User: A phenylalanine sits among the helices at this site on S-adenosylmethionine decarboxylase, with a leucine, tyrosines and several acidic residues nearby. How does a 63-residue minibinder engage it?

Target sequence: MGVVAIKQIEPAQEVWGIASSIDIYDCDPDKIRDADYIKNFVRDLCDLIDMKRFGETQVVHFGEDEKVAGFSMVQLIETSLISAHFANMTNTTYLDVFSCKPYDPEVVKNFAAGYFGGSTTNINVTYRK

Starting binder: NRREELKEKVREVRKKGPSKKQAMAKAANVMLQASDVDARALLKKLKGMSVEEILDYALDFLN

This is the structural model for those sequences.
Amino acid sequence: MGVVAIKQIEPAQEVWGIASSIDIYDCDPDKIRDADYIKNFVRDLCDLIDMKRFGETQVVHFGEDEKVAGFSMVQLIETSLISAHFANMTNTTYLDVFSCKPYDPEVVKNFAAGYFGGSTTNINVTYRK
Amino acid sequence: NRREELKEKVREVRKKGPSKKQAMAKAANVMLQASDVDARALLKKLKGMSVEEILDYALDFLN
């Protein structure tokens, strides 16, 4: 069962960019609560999929209320951006990767899940024109 | 067999003469699909290898 519905019926049209939305469940609570670990993830991911970072990785802890507490991350890349929210209460990572430079969304999904120790994932891929 | 399908993917990439980054991305992807290994440690290990070593390592891992 493919969770990614890729339309291949119009091969002549160019794809401008790829947007992947990835949920990673049951992540290691220590890893998703470590800002430096998250920064290292962004560096390693960008190196792996050959994306050039622009500027610093922004990692900000949200929430005085523990129900919403967690890190959010944003990283500009020269071909668009990466962002995520790491939900403390459920140990779930919500990762978004958008780039006009092609990359393999499955590589991103498997790498991120392995990096944060998640047991199951959900992925939705959009090909933007 | 699932591991055999993953080996086939590695062999197909090998035929294309991949760059080191391409080899690392394919190797990490197949190994992370086949096992619950630490992706950070895996990437660090692969960075120290040549293209051929990376691909051999992935095929051996999948055995």

Model: That phenylalanine is the target's F111, contacted by L32 from binder helix 2 and by A39 and L43 from helix 3. The binder's K21, A25, N29 and R40 complete the interface. Every structure here, and every gain, loss or tie, is a computational estimate rather than a measurement. Each mutant is compared with the template, meaning the best design so far.

User: What happens with Q33L/R40L in the binder?

Model: Predicted affinity is much lower, and the complex cannot be modelled reliably. In the template, Q33 only grazes the target's N110, while R40 lies against the target's Y37, N40 and Y115. Losing the arginine seems the likelier cause, but this pair cannot separate the two substitutions.

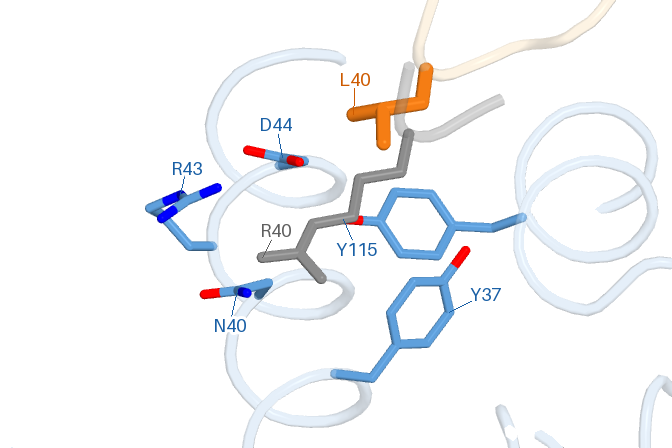
R40L is shown near the target's Y37, N40 and Y115, with the old side chain gray, the new one orange and target residues blue. These views use one predicted model apiece and draw its polar contacts as dashes; the text counts only contacts that most of the models share.

User: And A25Q, in helix 2?

Model: It gives a much higher predicted affinity and becomes the template. Alanine touches only the target's L48. Glutamine keeps that contact, reaches the target's V107 and hydrogen-bonds to the L48 backbone, so its extra length and amide tip probably both help.

The binder's K21 also shifts its packing from the target's D50 to D47, where it gains a backbone hydrogen bond. Meanwhile, the backbone hydrogen bond between binder A39 and target G114 is lost.

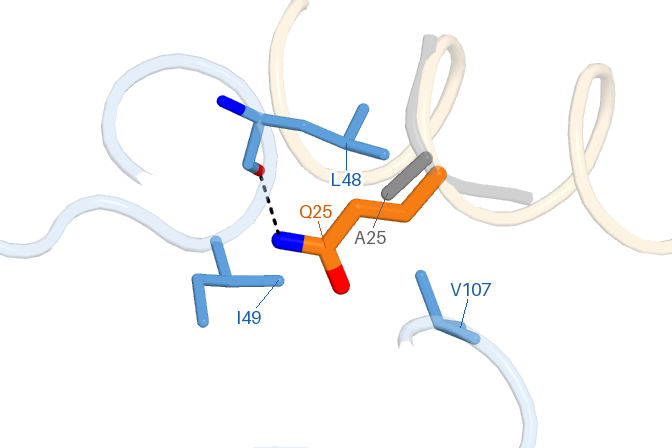
A25Q is shown with the target's L48, I49 and V107.

User: How does A39V fare in helix 3?

Model: Predicted affinity drops sharply, with no dependable binding pose. The alanine nestles against the target's F111, G114 and Y115. Glycine lets a partner helix approach closely, and valine's branched side chain may be too bulky for that approach.

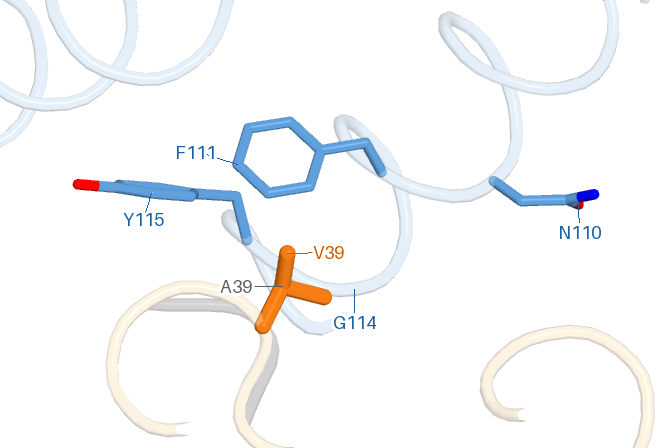
A39V is laid onto the template's pose beside the target's F111, G114 and Y115.

User: What about R40V?

Model: This mutant is predicted to have far lower affinity, and its placement is uncertain. R40 sits near the target's R43, a like charge, but also rests against the target's N40 and Y115. Valine removes the charge, yet is probably too short to replace those contacts.

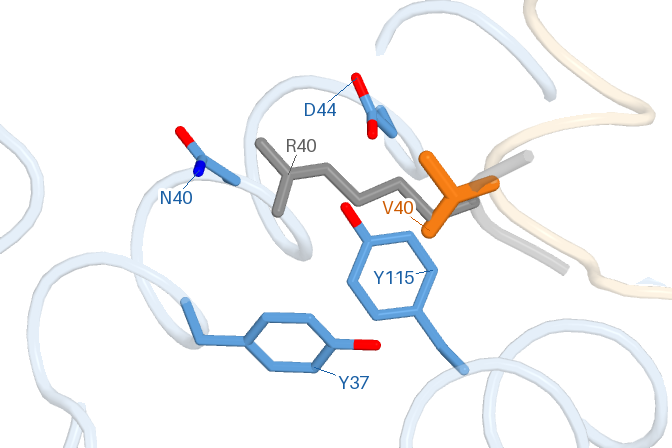
R40V is shown among the target's Y37, N40, D44 and Y115.

User: What does K21L/D38Y do?

Model: It lowers predicted affinity greatly and leaves the pose unresolved. The template's K21 forms salt bridges with the target's D47 and D50 and a hydrogen bond to the D47 backbone, none of which a leucine side chain can make. D38, in a binder loop, only brushes the target's Y37. Either substitution could be responsible.

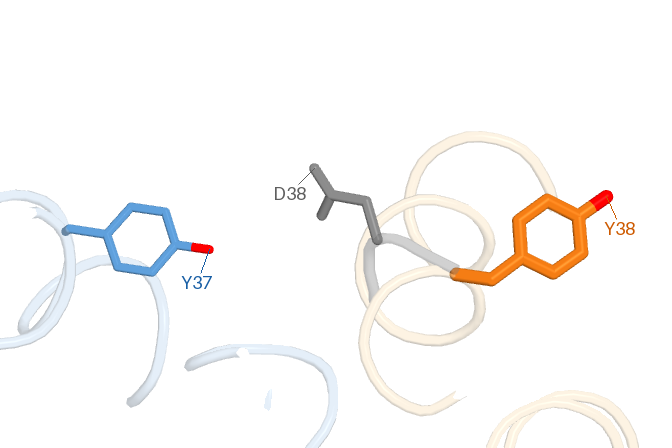
D38Y is overlaid on the template's pose near the target's Y37.

User: And D38F by itself?

Model: Predicted affinity is far lower, with no trustworthy model of the complex. The aspartate's faint contact with the target's Y37 does not explain so large a loss. Aspartate just before a helix often stabilizes its first turn, a role that neither phenylalanine nor tyrosine would fill well, though that is only an inference.

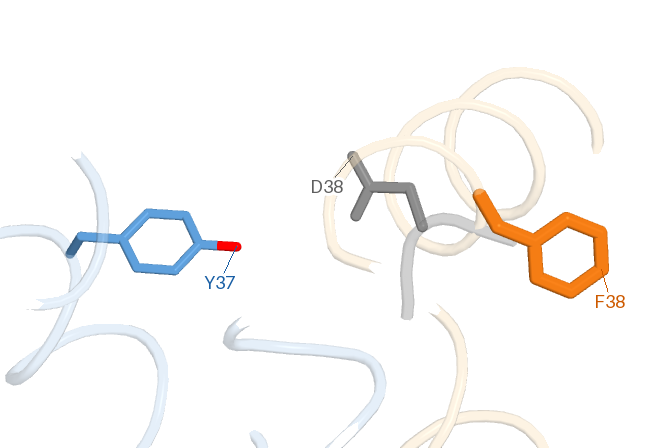
D38F is placed on the template's pose beside the target's Y37.

User: How does R40Y compare?

Model: Its predicted affinity is well below the template's, and it finds no convincing pose. A ring might seem suited to the target's Y115, but tyrosine fares poorly, like valine and the leucine-containing pair. Arginine's flexible stem and polar tip may suit the surface around the target's N40 and Y115 better than any of them.

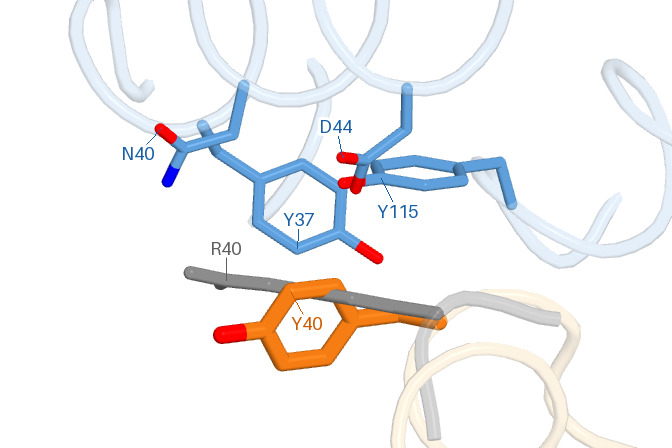
R40Y appears with the target's Y37, N40, D44 and Y115.

User: What comes of M24F/N29R, both in helix 2?

Model: Much lower predicted affinity, without a reliable pose. M24 has only marginal contact with the target's L48, whereas N29 lies against the target's E106 and V107 and hydrogen-bonds to N110. Arginine could in principle pair with E106, but may be too long for the space. The new phenylalanine could also be at fault.

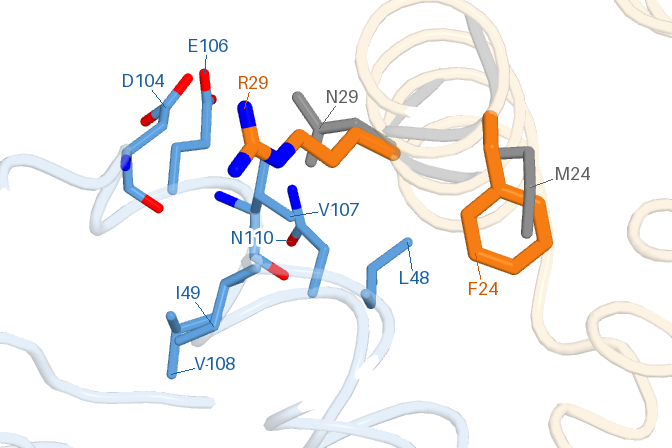
N29R and M24F are laid onto the template's pose near the target's L48, E106, V107 and N110.

User: What is the effect of L32K?

Model: Predicted affinity falls steeply, and the binder's position becomes uncertain. L32 rests against the target's N110 and F111. Lysine brings a charge to a spot beside an aromatic ring, where it would probably lose water without gaining a good partner.

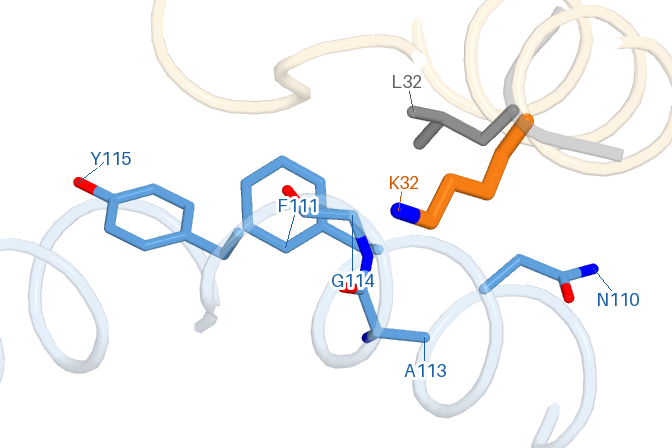
L32K is overlaid on the template's pose by the target's N110, F111 and G114.

User: And Q33K, one position along?

Model: Predicted affinity is essentially unchanged, so the template stays. Glutamine skims the target's E106 and N110. Lysine forms a salt bridge with E106, and the binder's N29 gains a hydrogen bond to that same glutamate. Exposed polar pairs often add little, because water already satisfies both partners.

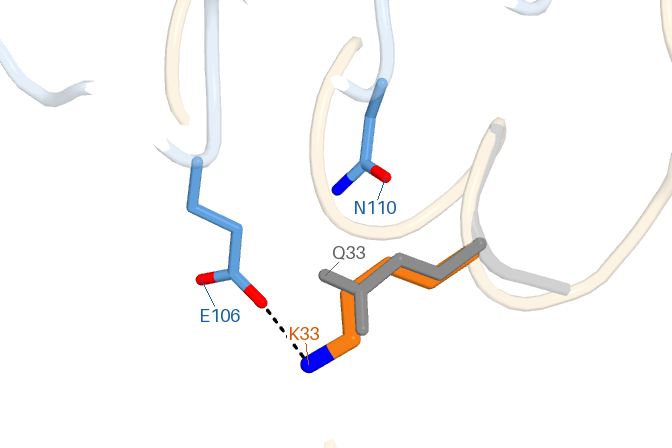
Q33K is shown with the target's E106 and N110.

User: What about L32Q/Q33N?

Model: The pair has a far lower predicted affinity and no credible pose. It puts a polar amide where leucine meets the target's F111, and shortens the peripheral side chain near the target's E106 and N110. I suspect the loss of leucine, though neither substitution is isolated here.

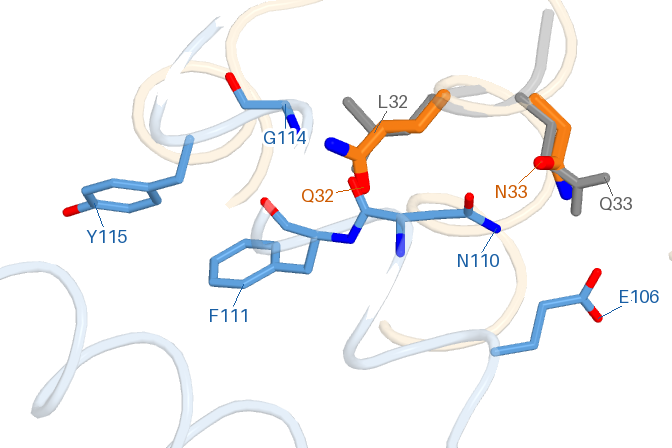
L32Q and Q33N are laid onto the template's pose near the target's E106, N110 and F111.

User: Where does Q33T land?

Model: About level with the template in predicted affinity, and it is not carried forward. Threonine replaces glutamine's glancing contacts with a hydrogen bond to the target's N110. As with lysine, a new polar interaction at this edge brings no clear benefit.

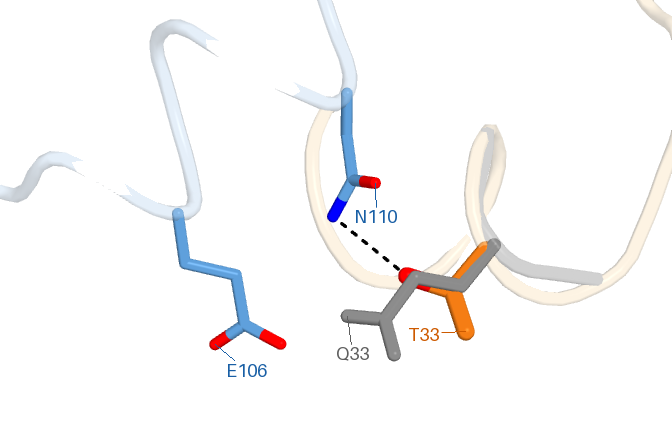
Q33T is shown beside the target's E106 and N110.

User: How about L32F?

Model: Predicted affinity is much lower, and no pose can be assigned with confidence. Phenylalanine is hydrophobic like leucine, but its broad, rigid ring may not fit against the target's N110 and F111. Nonpolar character alone appears insufficient here.

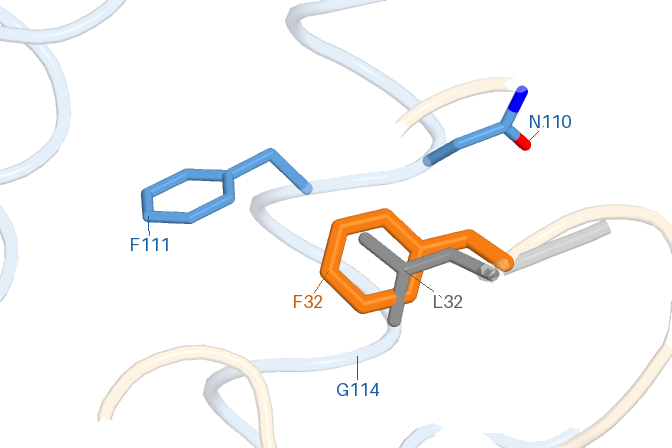
L32F is set on the template's pose with the target's N110, F111 and G114.

User: What does V37I do, in the loop between helices 2 and 3?

Model: It raises predicted affinity, and this mutant becomes the template. Valine and isoleucine both make only slight contact with the target's G114, so direct packing does not explain the gain. However, the backbone hydrogen bond between binder A39 and target G114 returns. The larger side chain may settle the loop and help position helix 3.

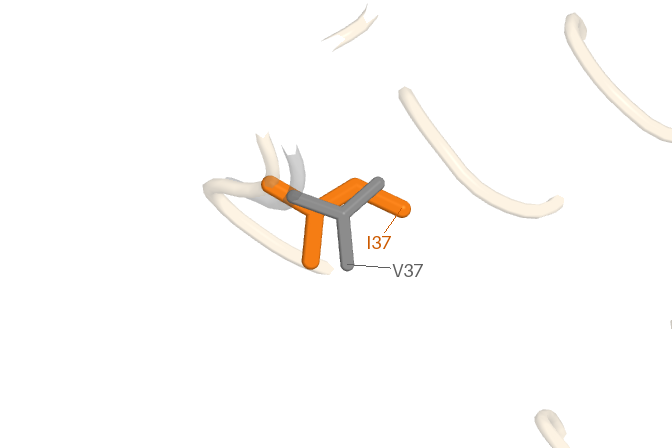
V37I is shown with no target residue close enough to be drawn.

User: And L43Y/K44Q, in helix 3?

Model: Predicted affinity is higher, and both substitutions enter the template. L43 contacts the target's D44 and F111; tyrosine keeps both and also reaches the target's L48. The binder's K44 has no lasting target contact, and glutamine there only grazes the target's R43 and D44.

Elsewhere, binder N29 gains a hydrogen bond to target E106, while binder K47 loses a salt bridge with target D47. The ring's wider coverage is a plausible explanation, but the credit belongs to the pair.

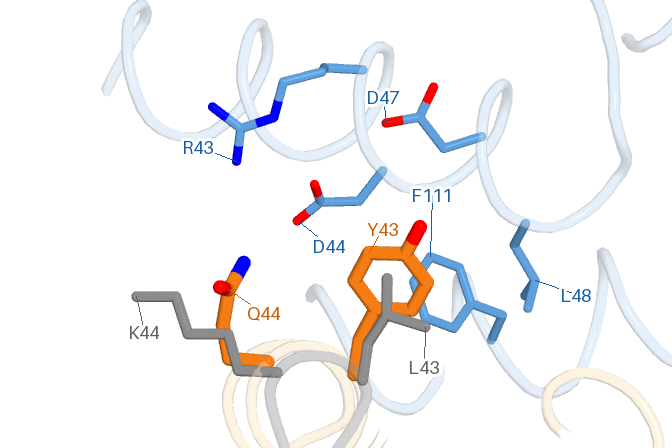
L43Y and K44Q are shown with the target's R43, D44, D47, L48 and F111.

User: What happens with L32Q/Q44R?

Model: Predicted affinity is far lower. Q32 touches the target's N110 and hydrogen-bonds to its backbone, but loses leucine's contact with F111. The binder's R44 makes no steady contact, and its N29 loses the bond to target E106. Uncovering F111 probably costs more than the new hydrogen bond returns, although R44 may contribute.

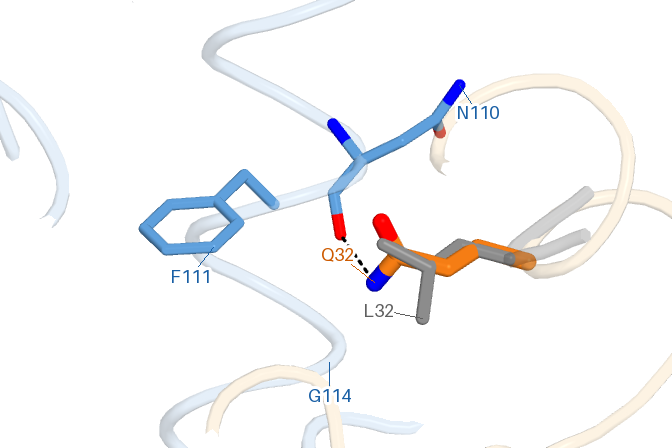
L32Q is shown with the target's N110, F111 and G114.

User: What about Y43E?

Model: The mutant's predicted affinity is drastically lower, and its pose is unreliable. Tyrosine spans the target's D44, L48 and F111. Glutamate removes the nonpolar surface that either tyrosine or leucine offers, and would put a negative charge near the target's D44 and D47.

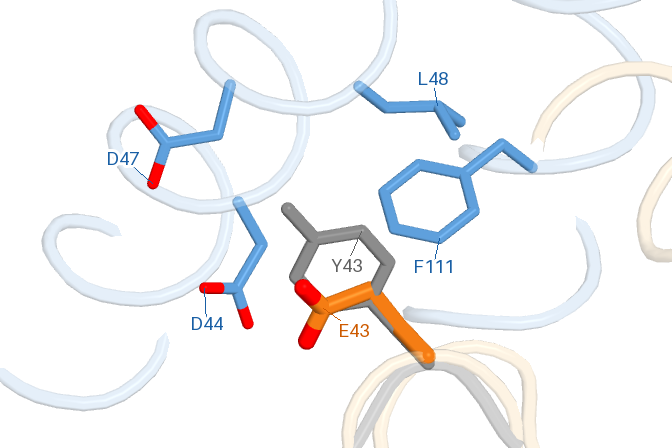
Y43E is laid onto the template's pose among the target's D44, D47, L48 and F111.

User: And K16E, in helix 1?

Model: It makes no appreciable difference to predicted affinity, and the template keeps K16. Neither side chain has a persistent target contact. The hydrogen bond from binder N29 to target E106 disappears, suggesting that this bond matters little.

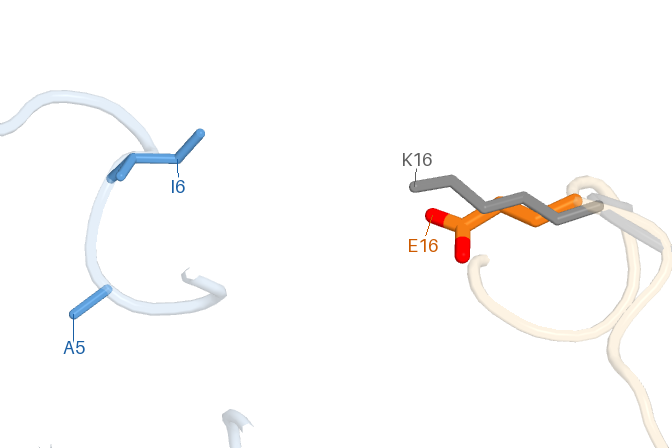
K16E is shown with the target's A5 and I6.

User: How does L32M fare?

Model: Its predicted affinity is much lower. Methionine still contacts the target's N110 and F111, so the contacts do not explain the loss. Binder N29 loses its bond to target E106, but that also happens with K16E at no evident cost. Leucine's compact, branched shape may simply fit better than any replacement tried.

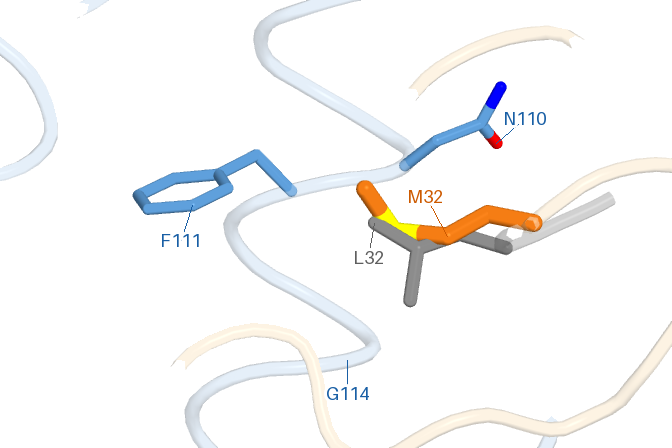
L32M is shown against the target's N110, F111 and G114.

User: Which design is best overall?

Model: The one carrying A25Q/V37I/L43Y/K44Q. Its predicted affinity is far higher than the starting binder's, and its interface is modelled with confidence.

Final binder: NRREELKEKVREVRKKGPSKKQAMQKAANVMLQASDIDARALYQKLKGMSVEEILDYALDFLN

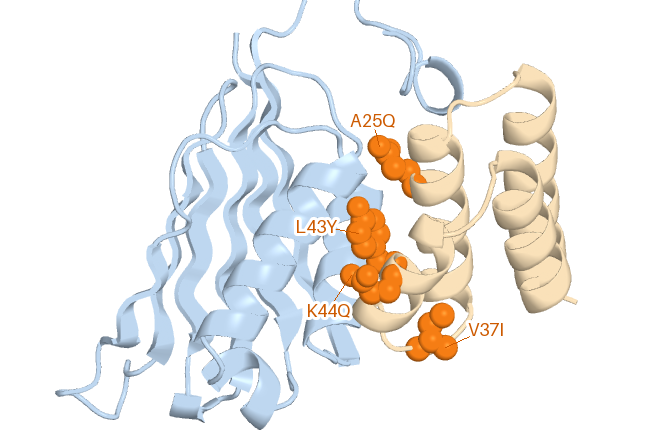
The final complex is shown with the target pale blue, the binder pale orange and the side chains that differ from the start as orange spheres.

User: So what does this target want from a binder?

Model: The predictions favor a closely fitted cover for the target's F111: leucine at binder position 32, a small alanine at 39 beside the target's G114, and tyrosine at 43 reaching the target's L48, introduced together with Q44. Isoleucine at binder position 37 appears to help indirectly.

Around that core, they favor glutamine at 25 to bond with the target's L48 backbone and arginine at 40 against the target's Y37 and Y115. The binder's K21 serves the acidic D47 and D50, and its N29 meets E106 and N110, though both were changed only in pairs.

They argue against replacing binder L32, even conservatively, enlarging A39, putting an aromatic ring at 38, swapping R40 for a hydrophobic or aromatic residue, or placing an acid at 43. Extra polar bonds from position 33 bring no clear predicted gain.